Nanobody variants against a YCII-related domain-containing protein

The site on this YCII-related domain-containing protein is largely helical, with nonpolar side chains lying among aspartates and arginines. A binder has to cover the greasy patches while compensating any charged group that it takes away from water. All structures and effects here come from a structure prediction model, and real binding may differ.

Target sequence: MTSFAVHYTYADRPESLDAVRPEHRAFLRALLEAGTLLASGPLVGPSTEQPAGEDGHEGDGTPGALLLVRGRDVADVLSVLDDDPFARAGLVAHRSVRRWDPVIGPFAS

Starting nanobody sequence: EVQLVESGGGLVQPGGSLRLSCAASGFTFKVHSMSWVRQAPGKGLEWIGRILVLGTTEYNPSLKSLVTISRDNSKNTLYLQMNSLRAEDTATYYCARPSPGALPSRENGLEGLAYWGQGTTVTVSS

Residues are numbered sequentially along each chain, not by an antibody scheme. Each step makes one change to the working design, the best variant so far, and is compared with it.

1. What does L54V do in CDR2, where the binder's Leu54 rests against target Ala26 and Phe27? Computed binding goes down, so leucine stays. The variant cannot be placed on the target with confidence, and it is only an inference that valine is too short to reach this nonpolar patch.

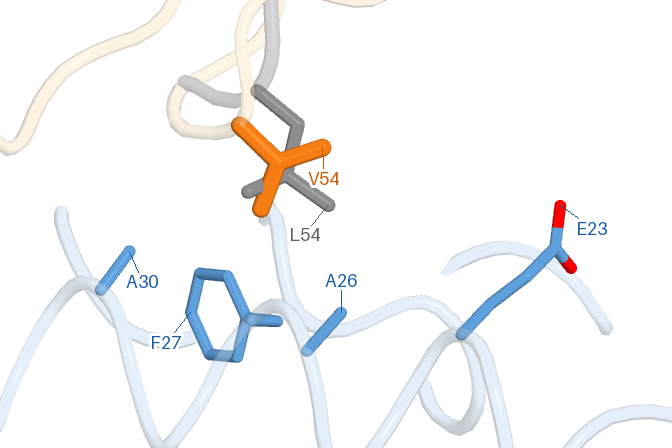
L54V beside target Glu23, Ala26, Phe27 and Ala30, with the old side chain gray, the new one orange and target residues blue. In every panel, a dashed line is a polar contact in that particular model; some don't hold up in repeat predictions, and the text doesn't count them.

2. How does P98L fare in CDR3, given that Pro98 only grazes target Ser79? The variant is predicted to bind worse and is set aside. No reliable pose is available to explain this, though proline's rigid ring may help shape the loop.

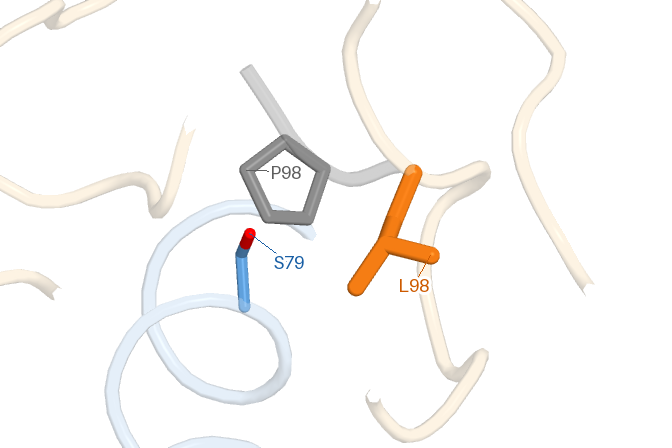
P98L with target Ser79.

3. Val31 in CDR1 lies against target Leu31 and Val80, so what follows from V31Y? The modelled interaction gets much stronger, and tyrosine joins the working design. Tyr31 contacts target Met1, Thr36, Arg70, Gly71, Asp76 and Val80 and hydrogen-bonds to the backbone of Arg70, while its own backbone bonds to Ser79 and the backbone of Val80. The large ring with its polar tip probably fills space that valine cannot. Nearby contacts shift too: binder Thr28 gains a hydrogen bond to target Asp76, for example, while binder Lys30 leaves target Ala34.

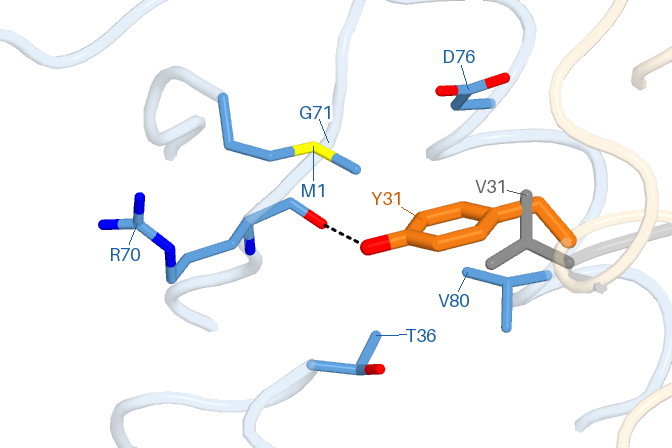
V31Y among target Met1, Thr36, Arg70, Gly71, Asp76 and Val80, with the old binder laid onto the new pose.

4. With Lys30 in CDR1 now lacking a steady partner on the target, what comes of K30R? It comes out ahead in the prediction and is carried forward. Arg30 merely brushes target Met1, too little contact to explain the gain.

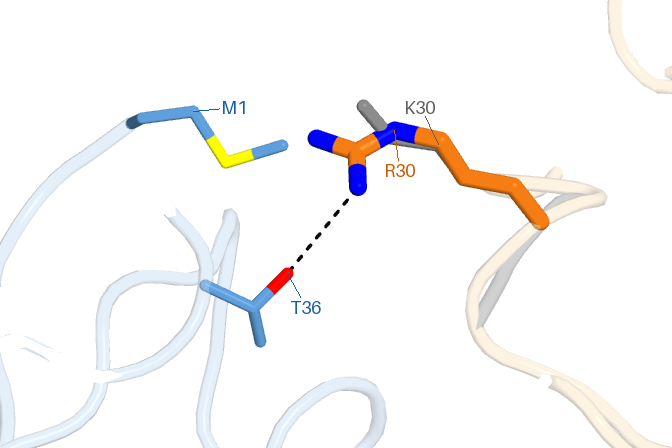
K30R near target Met1 and Thr36.

5. What happens with L103I, where Leu103 in CDR3 sits against target Asp82 and Ala87? Computed binding goes up, and the working design takes the isoleucine. Ile103 keeps both contacts and adds target Arg88, which binder Leu52 gives up. Binder Pro104 gains contact with target Asp82 and a backbone hydrogen bond to Arg88, and binder His32 bonds to target Asp76. Branching next to the backbone may settle the loop into a closer fit.

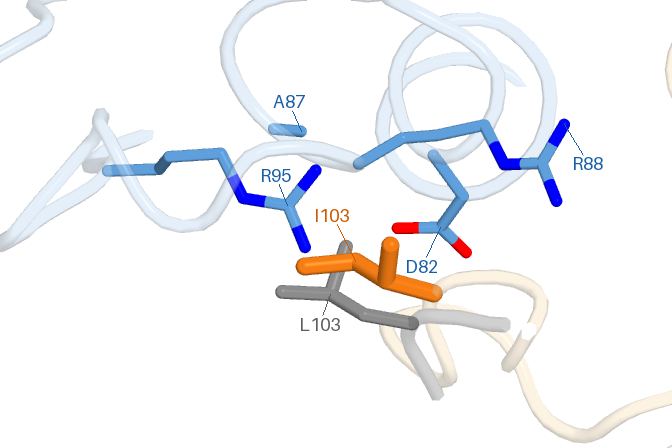
L103I with target Asp82, Ala87, Arg88 and Arg95.

6. Leu52 in CDR2 leans on target Asp83, so how does L52K turn out? The modelled interaction gets much weaker, and leucine is retained. No trustworthy pose emerges. Lysine could in principle pair with the aspartate, but burying its charge near target Arg88 may cost more than that pairing returns.

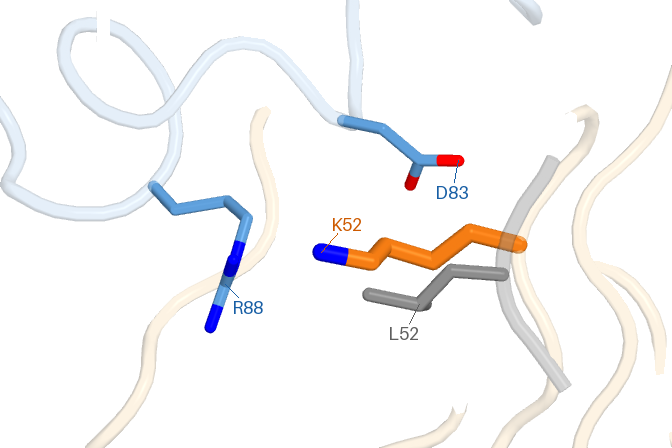
L52K with target Asp83 and Arg88.

7. What is the effect of E58W in CDR2, where Glu58 forms a salt bridge with target Arg88? This variant falls far behind in the prediction and is dropped. Trp58 finds no lasting contact, and binder Pro104 loses its backbone hydrogen bond to Arg88. The glutamate probably both attracts that arginine and positions it for CDR3.

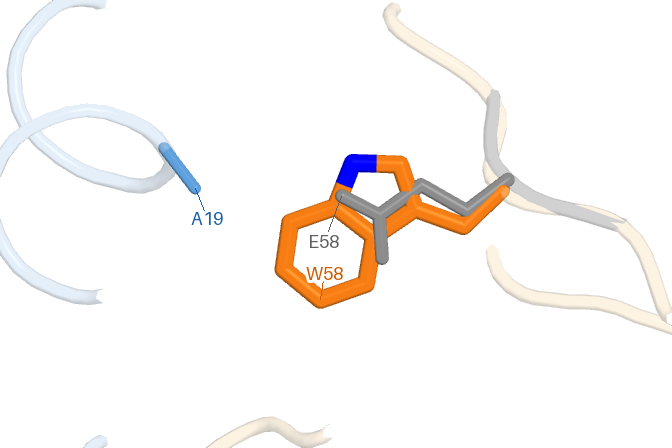
E58W with target Ala19, the old binder laid onto the new pose.

8. How does R30F compare, when the binder's Arg30 only skims target Met1? Computed binding is about the same, so arginine remains. Phe30 makes glancing contact with target Ala34 and Thr36, suggesting a position at the rim that needs no positive charge.

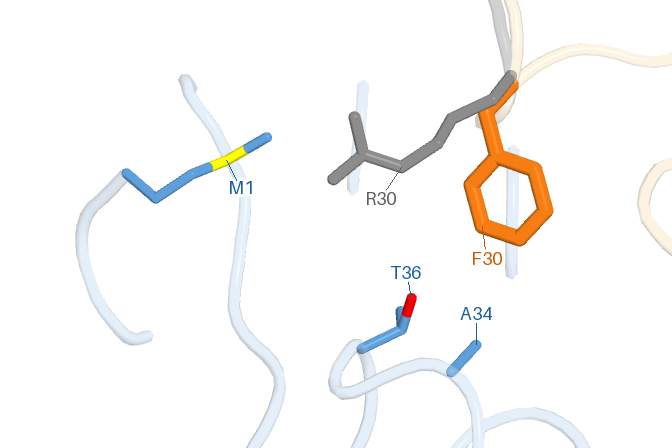
R30F near target Met1, Ala34 and Thr36.

9. Pro104 in CDR3 touches target Asp82 and Arg88 and hydrogen-bonds to the latter through its backbone, so what does P104G do? The binder is predicted to bind worse, and proline is kept. Gly104 makes a backbone-to-backbone hydrogen bond with target Ala87 instead, while binder Ile103 loses its contacts with Asp82 and Arg88. Glycine's flexibility likely lets this stretch slip from its seat.

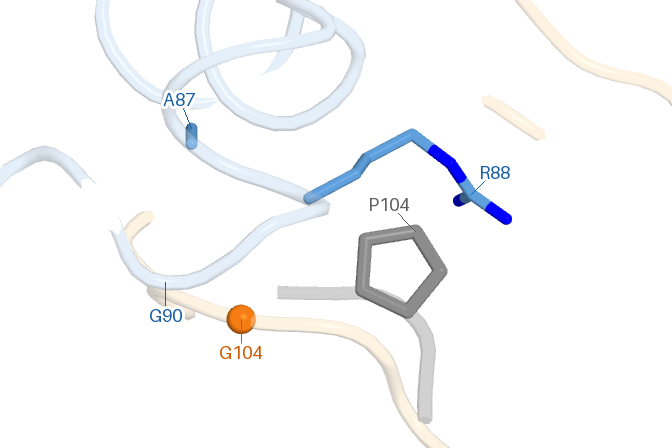
P104G with target Ala87, Arg88 and Gly90, the old binder laid onto the new pose.

10. Where does I103E lead, with the binder's Ile103 nestled against target Asp82, Ala87 and Arg88? Computed binding goes down sharply, and the change is discarded. Glu103 has only a faint contact with target Val92, and neighboring Pro104 loses its hold on Asp82 and Arg88. Repulsion from Asp82 and the cost of burying a carboxylate plausibly push the loop away.

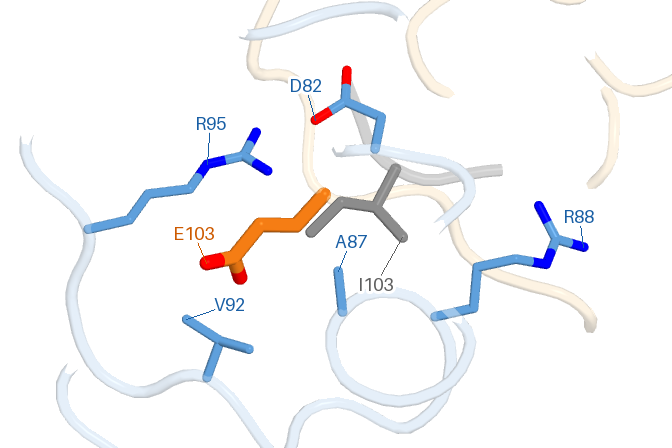
I103E with target Asp82, Ala87, Arg88, Val92 and Arg95.

11. What about I103H, replacing the same isoleucine on target Asp82, Ala87 and Arg88? The modelled interaction gets weaker, so the working design stands. His103 just reaches Asp82 and Ala87, and binder Pro104 again loses its contacts. A flat, polar ring seems to fit here less well than a compact aliphatic group.

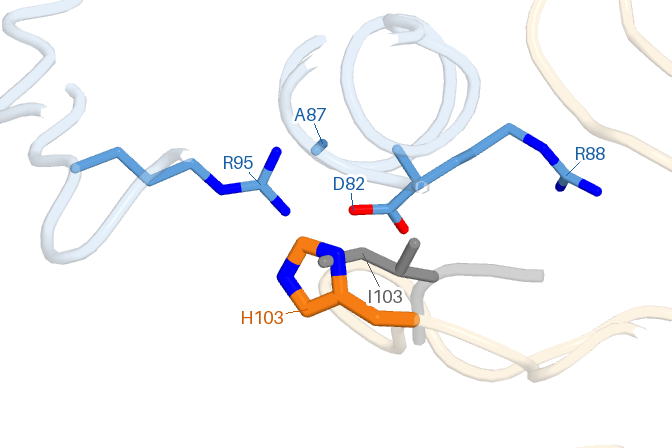
I103H with target Asp82, Ala87, Arg88 and Arg95.

12. Pro100 in CDR3 rests on target Ala75, so how does P100L fare? It is predicted to bind far worse and is not kept. Leu100 touches both Ala75 and Ser79, but hydrogen bonds vanish between binder His32 and target Asp76 and between the binder's Ala102 backbone and target Asp82. Proline probably maintains a loop shape worth more than the added contact.

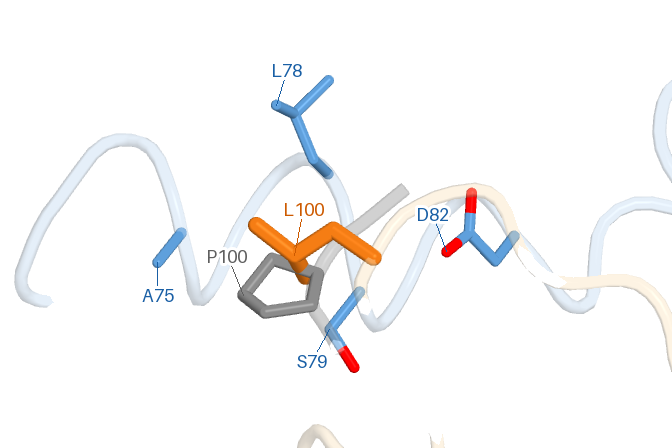
P100L with target Ala75, Leu78, Ser79 and Asp82.

13. What results from I103V, which trims one carbon from the binder side chain lying on target Asp82, Ala87 and Arg88? The two come out roughly level in the prediction, and isoleucine stays. Val103 keeps all three contacts. Set beside leucine, glutamate and histidine, this suggests that a nonpolar side chain branched at its beta carbon matters more than length.

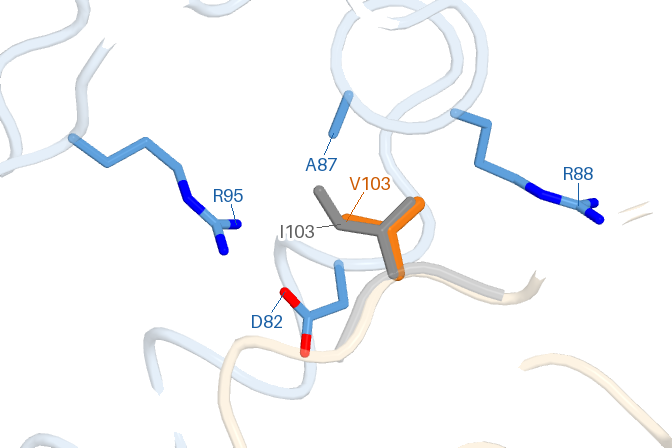
I103V with target Asp82, Ala87, Arg88 and Arg95.

14. His32 in CDR1 hydrogen-bonds to target Asp76 and Ser79, so what does H32Q bring? The modelled interaction is essentially unchanged, and histidine remains. Gln32 keeps only the bond to Ser79, while the backbone of binder Gly101 gains one to target Arg95. The gains and losses may cancel.

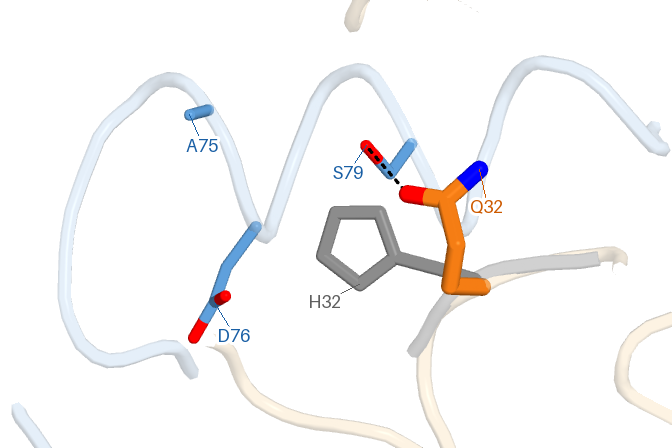
H32Q with target Ala75, Asp76 and Ser79.

15. How does R50Q play out in CDR2, where Arg50 lies close to the like charge of target Arg88? Computed binding goes down steeply, so arginine is retained. Gln50 scarcely meets Arg88, and binder Pro104 loses both its packing and its hydrogen bond there. Arg50 may organize its neighbors, perhaps including binder Glu58, in a way that outweighs the repulsion.

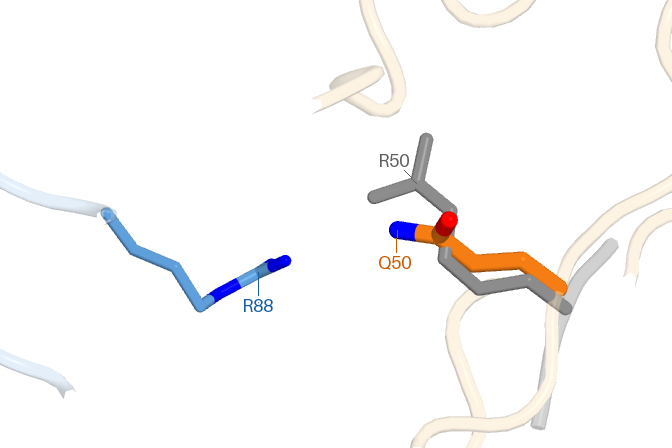
R50Q with target Arg88.

16. What follows from V53A, where Val53 in CDR2 contacts target Val80 and Asp83 and bonds to Asp83 through its backbone? The variant is predicted to bind about as well, and valine stays. Ala53 loses the packing but keeps the hydrogen bond, which may be this position's main contribution.

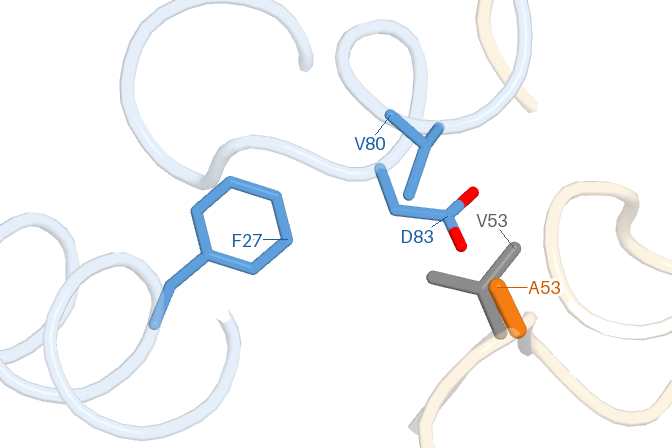
V53A with target Phe27, Val80 and Asp83.

The best design overall carries V31Y, K30R and L103I. It is predicted to bind far better than the starting nanobody, with a confidently modelled interface.

Final sequence: EVQLVESGGGLVQPGGSLRLSCAASGFTFRYHSMSWVRQAPGKGLEWIGRILVLGTTEYNPSLKSLVTISRDNSKNTLYLQMNSLRAEDTATYYCARPSPGAIPSRENGLEGLAYWGQGTTVTVSS

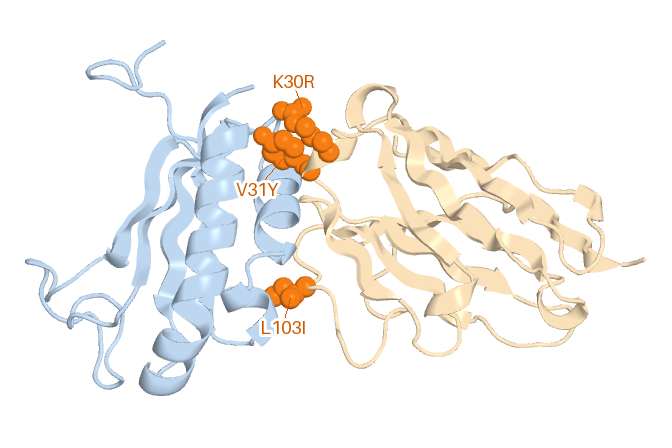
The final complex, with the target pale blue, the binder pale orange and the side chains changed by K30R, V31Y and L103I as orange spheres.

What does this target want from a binder? In CDR1, the predictions favor tyrosine at position 31, spanning the surface around target Arg70, Asp76 and Val80. In CDR3, they favor isoleucine or valine at 103 against target Asp82, Ala87 and Arg88, with prolines at 98, 100 and 104. In CDR2, they favor leucines at 52 and 54, along with Glu58 and Arg50 near target Arg88.

There is some latitude at binder position 30 (arginine or phenylalanine), 32 (histidine or glutamine) and 53 (valine or alanine). The predictions argue against lysine at 52, glutamate or histidine at 103, shortening Leu54, replacing those CDR3 prolines, breaking the Glu58 salt bridge, and removing Arg50 merely because it sits near a like charge.